# An antibody Fv against a CoA-binding protein

The target is a CoA-binding protein from the Terrabacteria group, or possibly one domain of it: MLITQNDTALRNLLTSAHVIAVVGHSDRPYRTSYQIAAYLRRVGYKVYPVNPEISSVDGEICYPSLADVPEPIDIVNVFRRSEFLADVVEQAAKVKAKAVWAQLGVESKAAVTAAEVAHLPLIMDACIKVVHRNLIG

The starting design is an antibody Fv: VH: QVQLKQSGPGLVQPSQSLSITCTVSGFSLTSASVHWVRQSPGKGLEWLGVIWGNGYTRYNTPFTSRLSINKDNSKSQVFFKMNSLQSNDTAIYYCAREGPGGGTDLDYWGQGTLVTVSA VL: DILLTQSPVILSVSPGERVSFSCRASQSVSIALHWYQQRTNGSPRLLIKYASTLADGIPSRFSGSGSGTDFTLSINSVESEDIADYYCQQVHNGVYTFGAGTKLELK

Here is the predicted structure of the unmutated complex.
Amino acid sequence: MLITQNDTALRNLLTSAHVIAVVGHSDRPYRTSYQIAAYLRRVGYKVYPVNPEISSVDGEICYPSLADVPEPIDIVNVFRRSEFLADVVEQAAKVKAKAVWAQLGVESKAAVTAAEVAHLPLIMDACIKVVHRNLIG
Amino acid sequence: QVQLKQSGPGLVQPSQSLSITCTVSGFSLTSASVHWVRQSPGKGLEWLGVIWGNGYTRYNTPFTSRLSINKDNSKSQVFFKMNSLQSNDTAIYYCAREGPGGGTDLDYWGQGTLVTVSA
Amino acid sequence: DILLTQSPVILSVSPGERVSFSCRASQSVSIALHWYQQRTNGSPRLLIKYASTLADGIPSRFSGSGSGTDFTLSINSVESEDIADYYCQQVHNGVYTFGAGTKLELK
């Protein structure tokens, strides 16, 4: 269920979250997914990079899937094309993540349906760093 | 360079509390996680818990009722407190840093604090 | 909780020999398996992370392999400074566990 416009729900999610999986995390420092993950680490989140196409980020492990992350995930932060978002929502539900947060330009009607079926909070087309700065920071 | 240095008591009476301070250097507590592990002849290496960069804690299930981990980011200090010690809590207690990124390895360890609980 | 079983309990070798340490997980941990060395009176020291990646400053005579449930640490030519206890460690559902260790000693 969409919570993108609900500042109270977003603030509560960001303050209660501790573990974030960044799906589509890049190994290139100039890419947005890398820079957003770095911000999330700086403000105190434990960040797991998830990308089946790379094995490491800065010499540290990159996990091939959400199922490989070795602890419960609070937020799945998505840097994938919109056509993959529903699939990511379904995988997030399988690992019992608390929310899916799709970045700027990532949105899908199929993902909204998947999130409603799974009773999984969904944010779309919003930068987690910008929202964190505005609501927490 | 990364270092973790531990304070600590030596001898503790039964049912008393244990307090250990882990002072870190070479990294920031706001963006790193610190774990506590103990080592005893009976149980070997045993994970006790973690404090994350944002201050959230997770404790191993047997210790949830008597373990408290806190920190002061500005002093680069992590505080370990365990209540109601008994003789089987005799062990060397370590603080250790979690590897960066998505790490689950413990890449730097303190020197250890030997804690003896008198019979 | 995942049980890590290390074997053998003791390895006795001569300097220069190749040695292998076994760690078996009760269920798959993928590659999230790490190895530590502990010398007498010392703290654990990270050797291998993620089954096969050498930690910073670790000599190349150390190597690791495996995935899933079966993992091996190897020293291709044992030196006297390698006399220590060796432990494996994993994480599952946020719970960290260690093996009981393997002692390496000289003949």
């Amino acid at each position: 269920m969409l919570i993108t416009q609900n500042d109270t729900a977003l603030r509560n999610l960001l303050t209660s979250a501790h573990v974030i999986a960044v799906v589509g995390h890049s190994d290139r420092p100039y890419r947005t997914s890398y820079q957003i993950a770095a911000y999330l680490r700086r403000v105190g989140y434990k960040v797991y990079p998830v990308n089946p196409e790379i094995s490491s980020v800065d010499g540290e492990i990159c996990y091939p899937s959400l199922a490989d992350v070795p602890e419960p995930i609070d937020i799945v932060n998505v840097f994938r094309r919109s056509e993959f978002l529903a699939d990511v929502v379904e995988q997030a539900a399988k690992v019992k993540a608390k929310a899916v947060w799709a970045q700027l330009g990532v949105e899908s009607k199929a993902a909204v349906t998947a999130a409603e079926v799974a009773h999984l909070p969904l944010i779309m087309d919003a930068c987690i760093k910008v929202v964190h700065r505005n609501l927490i920071g | 360079q990364v270092q973790l240095k531990q304070s600590g008591p030596g001898l503790v009476q039964p049912s008393q509390s244990l307090s250990i301070t882990c002072t870190v250097s070479g990294f920031s507590l706001t963006s790193a996680s610190v774990h506590w592990v103990r080592q005893s002849p009976g149980k070997g290496l045993e994970w006790l818990g973690v404090i994350w960069g944002n201050g959230y804690t997770r404790y191993n299930t047997p210790f949830t009722s008597r373990l408290s981990i806190n920190k002061d980011n500005s002093k680069s200090q992590v505080f370990f407190k365990m209540n109601s010690l008994q003789s089987n809590d005799t062990a060397i207690y370590y603080c250790a840093r979690e590897g960066p990124g998505g790490g689950t390895d413990l890449d730097y360890w303190g020197q250890g604090t030997l804690v003896t609980v008198s019979a | 909780d995942i049980l890590l079983t290390q074997s053998p309990v003791i390895l006795s070798v001569s300097p220069g020999e190749r040695v292998s340490f076994s760690c078996r997980a009760s269920q798959s941990v993928s590659i999230a398996l790490h190895w530590y060395q502990q010398r007498t009176n010392g703290s654990p020291r990270l050797l291998i992370k993620y089954a096969s990646t050498l930690a910073d400053g670790i000599p190349s005579r150390f190597s690791g392999s495996g995935s899933g449930t079966d993992f091996t640490l190897s020293i291709n030519s044992v030196e006297s400074e390698d006399i220590a206890d060796y432990y494996c460690q994993q994480v599952h559902n946020g719970v960290y566990t260690f093996g009981a260790g393997t002692k390496l000693e000289l003949k």

Structures and outcomes alike are computed, not measured in the laboratory. Numbering is sequential along each chain; H: and L: mark the binder's heavy and light chains, and unprefixed residues belong to the target.

CDR-H2 lies against His18, Val19 and Gly44, with H:Arg58 reaching Glu71. CDR-H3 meets Lys46 on a strand and the loop residues Glu60 and Tyr63, while the light chain covers Ile61 and Pro70. Each round alters the best design so far, called the template.

## H: glycine 103 to aspartate

Binding is examined for this variant, and the prediction is a large loss relative to the template. The H:Gly103 backbone hydrogen-bonds to Lys46, whereas the aspartate variant finds no reliable placement. A side chain may crowd this CDR-H3 position, and a negative one may clash with nearby Glu60.

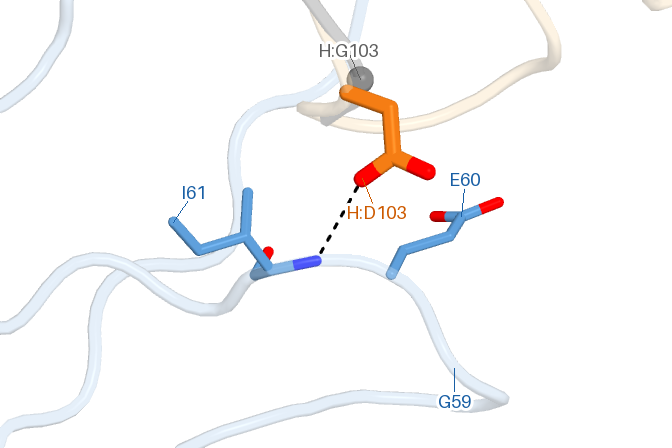
H: glycine 103 to aspartate near Gly59, Glu60 and Ile61, with the old side chain gray, the new orange and target residues blue. Throughout, dashed lines are the polar contacts of just the one model drawn; some don't hold up in repeat predictions, and the text doesn't count them.

## H: arginine 58 to proline

One would expect this variant to bind far more weakly than the template. H:Arg58 forms a salt bridge with Glu71; with proline, the complex cannot be modelled with confidence. Proline removes the charge and may also distort CDR-H2.

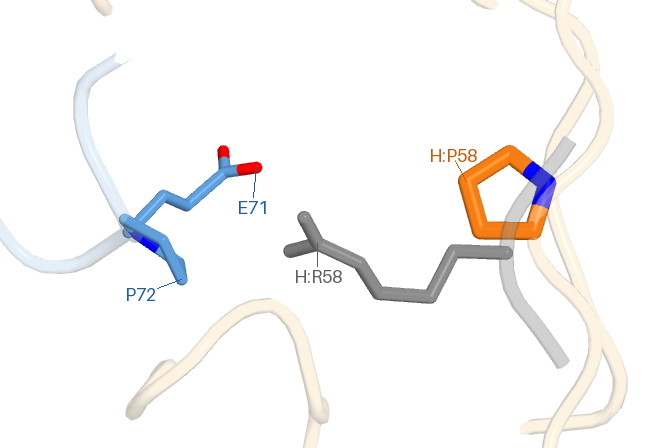
H: arginine 58 to proline beside Glu71 and Pro72.

## H: asparagine 54 to aspartate and H: glycine 101 to serine

Here two changes are examined together, and predicted binding is diminished. H:Asn54 hydrogen-bonds to Ala17, His18 and Gly44, but in the variant's different pose, aspartate only grazes Lys129. H:Ser101 gains hydrogen bonds to Tyr34, Asp58 and Arg41, where glycine made little contact. These apparently fail to replace the CDR-H2 anchorage, though neither change can be blamed alone.

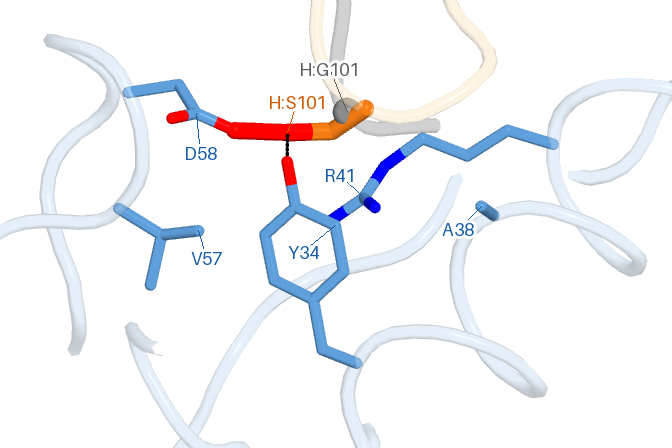
H: glycine 101 to serine among Tyr34, Ala38, Arg41, Val57 and Asp58, with the old binder laid onto the new pose.

## H: serine 31 to arginine

With arginine in place, the binder is predicted to underperform the template by a wide margin. H:Ser31 in CDR-H1 brushes the helical Arg41 and Arg42, and the variant has no dependable pose. A long cation beside two others probably brings repulsion and crowding.

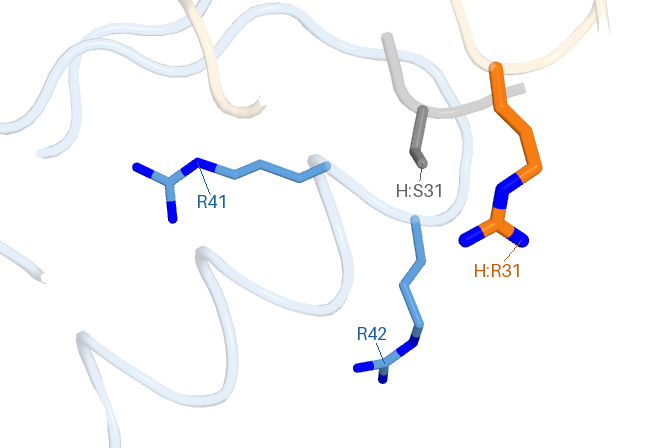
H: serine 31 to arginine beside Arg41 and Arg42.

## H: glycine 102 to proline and H: aspartate 105 to glutamine

Binding is examined for this pair, and the computed result is a gain over the template. Proline trades glycine's backbone hydrogen bond to Tyr63 for packing against Tyr48, Pro49 and Tyr63, and H:Gly103 loses its bond to Lys46. Neutral glutamine replaces an aspartate lying close to the like charge of Glu60. This round cannot separate their effects, and both enter the template.

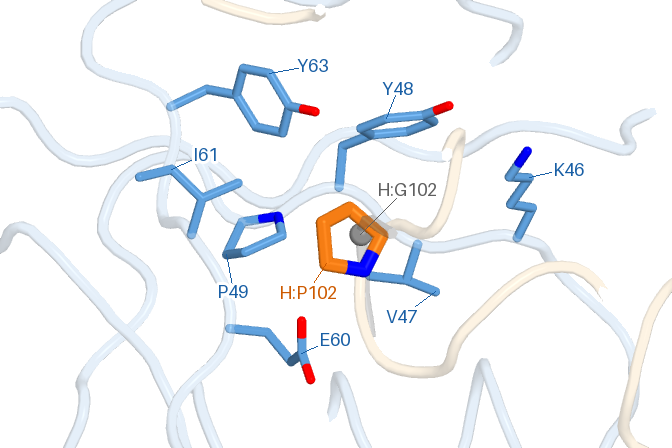
H: glycine 102 to proline near Lys46, Tyr48, Pro49 and Tyr63.

## H: proline 102 to glycine

One would expect this reversion to bind more tightly than the template, and it is kept. Proline's packing gives way to the restored Tyr63 hydrogen bond, while the backbones of H:Gly101 and H:Gly103 engage Lys46. Glycine's flexibility seems to let the loop make these bonds. Only H:Gln105 now differs from the start, so it accounts for the net gain, plausibly by relieving repulsion with Glu60.

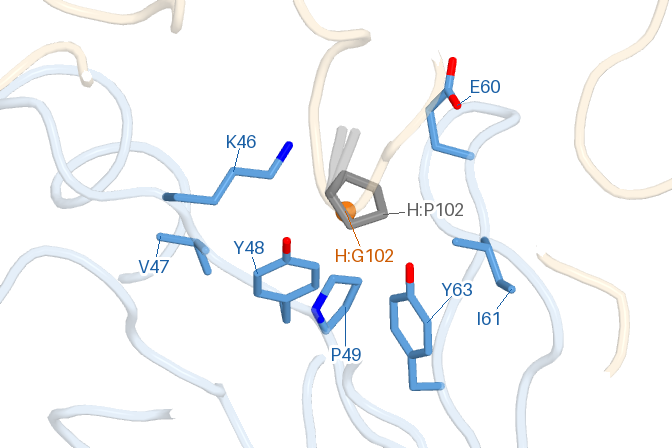
H: proline 102 to glycine near Lys46, Tyr48, Pro49 and Tyr63.

## L: valine 91 to arginine

Here a CDR-L3 change is examined, and modelled binding is diminished by it. L:Val91 rests against Pro70; arginine instead hydrogen-bonds to Tyr48 and pairs with Glu71. These attractive contacts do not explain the loss, although burying a charge in place of a nonpolar group can be costly.

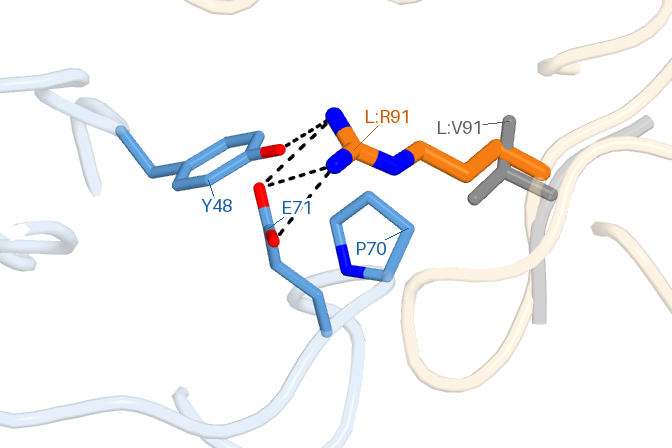
L: valine 91 to arginine among Tyr48, Pro70 and Glu71.

## H: arginine 58 to glutamine and L: glycine 94 to proline

With both in place, the binder is expected to fall far short of the template. The original residues supply the Glu71 salt bridge and a backbone hydrogen bond to Pro70, and the variant's placement is uncertain. Glutamine lacks the charge and proline lacks an amide hydrogen, so either could be responsible.

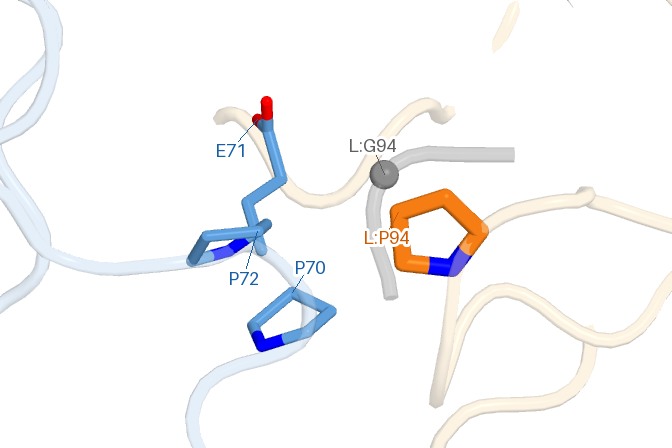
L: glycine 94 to proline beside Pro70, Glu71 and Pro72.

## H: glycine 102 to methionine

Binding is examined for the methionine variant, and a large loss is predicted. Methionine gives up the Tyr63 hydrogen bond, packs against Pro49, Glu60 and Ile61, and bonds to Glu60 through its backbone. Elsewhere, H:Asn54 loses Gly44 and H:Tyr56 moves from His18 to Ser16, suggesting that the bulk displaces the binder. As with proline, added packing does not seem to repay the lost glycine.

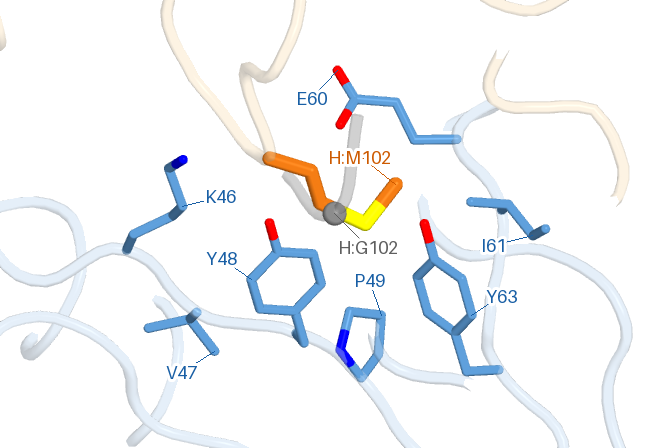
H: glycine 102 to methionine near Pro49, Glu60, Ile61 and Tyr63.

## H: threonine 30 to asparagine

One would expect this variant to bind about as tightly as the template, which stays unchanged. H:Thr30 makes a backbone hydrogen bond with Gly44, whereas asparagine only skims Arg41 through Gly44. That bond therefore appears to contribute little.

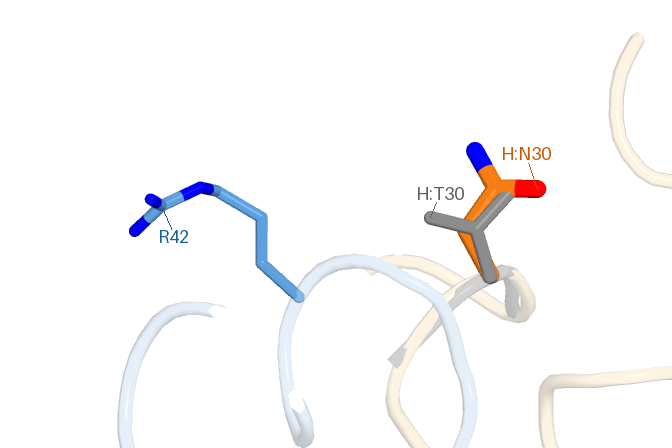
H: threonine 30 to asparagine beside Arg42.

## H: glutamate 98 to proline

Here a change at the base of CDR-H3 is examined, and predicted binding is greatly diminished. H:Glu98 forms a salt bridge with Lys46, despite lying near Glu71; proline yields no trustworthy complex. The lost ion pair, a constrained loop, or both may be the cause.

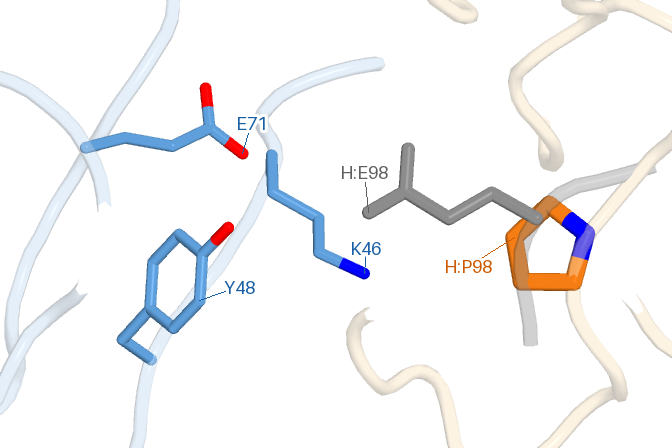
H: glutamate 98 to proline near Lys46, Tyr48 and Glu71, with the variant laid onto the earlier design's pose.

## H: asparagine 54 to threonine

With threonine in place, the binder is predicted to outperform the template, and the change is carried forward. Asparagine's hydrogen bond to the Ala17 backbone disappears, but threonine keeps the backbone bond and packing at Gly44 and adds packing against Tyr45. A compact, neutral side chain with a methyl group seems to suit this spot.

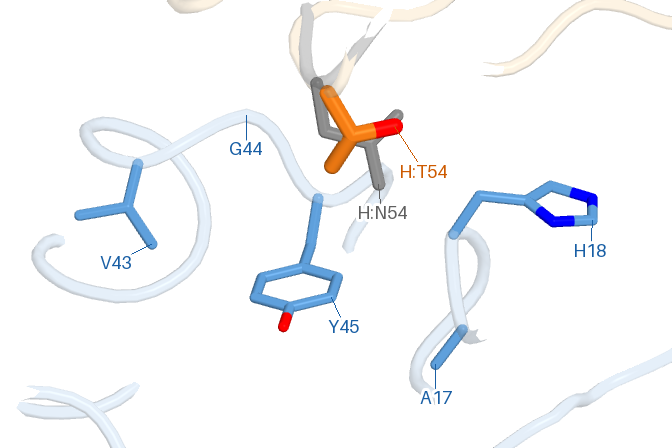
H: asparagine 54 to threonine among Ala17, His18, Val43, Gly44 and Tyr45.

## H: glycine 53 to phenylalanine and H: tyrosine 56 to valine

Binding is examined for this pair, and the modelled result is a large loss. H:Gly53 lies just against Gly44 and H:Tyr56 packs against His18, but the variant settles into no convincing arrangement. A phenyl ring may not fit so near the target backbone, though the two changes are not tested apart.

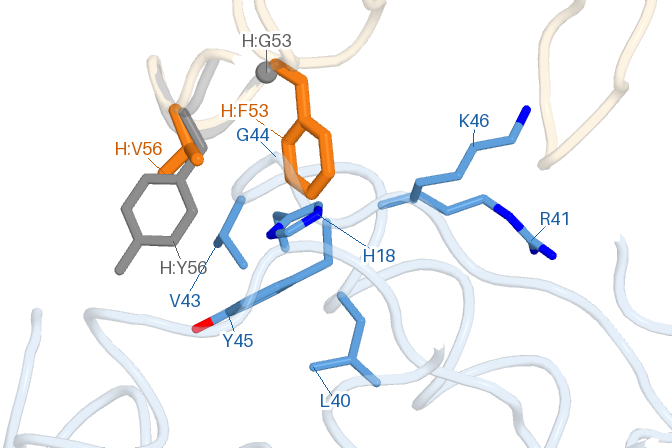
H: glycine 53 to phenylalanine and H: tyrosine 56 to valine near His18, Gly44 and Tyr45, with the variant laid onto the earlier design's pose.

## H: tyrosine 56 to glycine and L: serine 30 to asparagine

One would expect this variant to bind more tightly than the template, and both changes are kept. Glycine largely vacates His18, against which H:Thr54 now packs. H:Glu98 gains packing against Lys46, while H:Gly99 and H:Gly101 lose their bonds to it. Light-chain position 30 only brushes Asp68, before and after. Removing the ring may let CDR-H2 settle, but neither change can be credited alone.

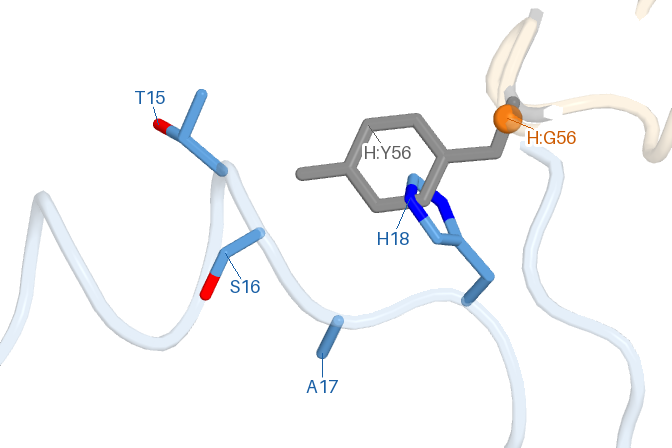
H: tyrosine 56 to glycine near Thr15, Ser16, Ala17 and His18.

## The resulting design

The best design carries H:Thr54, H:Gly56, H:Gln105 and L:Asn30, and is predicted to bind far better than the start, with a confidently modelled interface.

Its sequence is: VH: QVQLKQSGPGLVQPSQSLSITCTVSGFSLTSASVHWVRQSPGKGLEWLGVIWGTGGTRYNTPFTSRLSINKDNSKSQVFFKMNSLQSNDTAIYYCAREGPGGGTQLDYWGQGTLVTVSA VL: DILLTQSPVILSVSPGERVSFSCRASQSVNIALHWYQQRTNGSPRLLIKYASTLADGIPSRFSGSGSGTDFTLSINSVESEDIADYYCQQVHNGVYTFGAGTKLELK

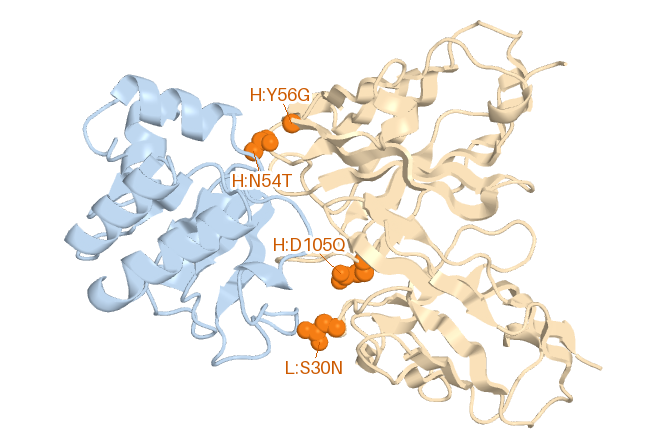
The final complex, with the target pale blue, the binder pale orange and side chains that differ from the start as orange spheres.

## What this target wants

The predictions favor a compact CDR-H2, with aromatic H:Trp52 against His18 and Val19, and small, neutral H:Thr54 against His18, Gly44 and Tyr45. They favor glycine at H:102 and H:103, whose backbones bond to Lys46, Val47 and Tyr63. Complementary charges are retained: H:Glu98 with Lys46, H:Arg58 with Glu71 and L:Lys49 with Glu60. Position H:105 does better with neutral glutamine, which finally hydrogen-bonds to Glu60. The light chain adds nonpolar contact with Ile61 and Pro70, and backbone bonds to Pro70.

The predictions disfavor extra acid near Glu60, arginine facing Arg41 and Arg42 or replacing L:Val91, bulk at the tip of CDR-H3, and proline in place of a salt-bridging residue.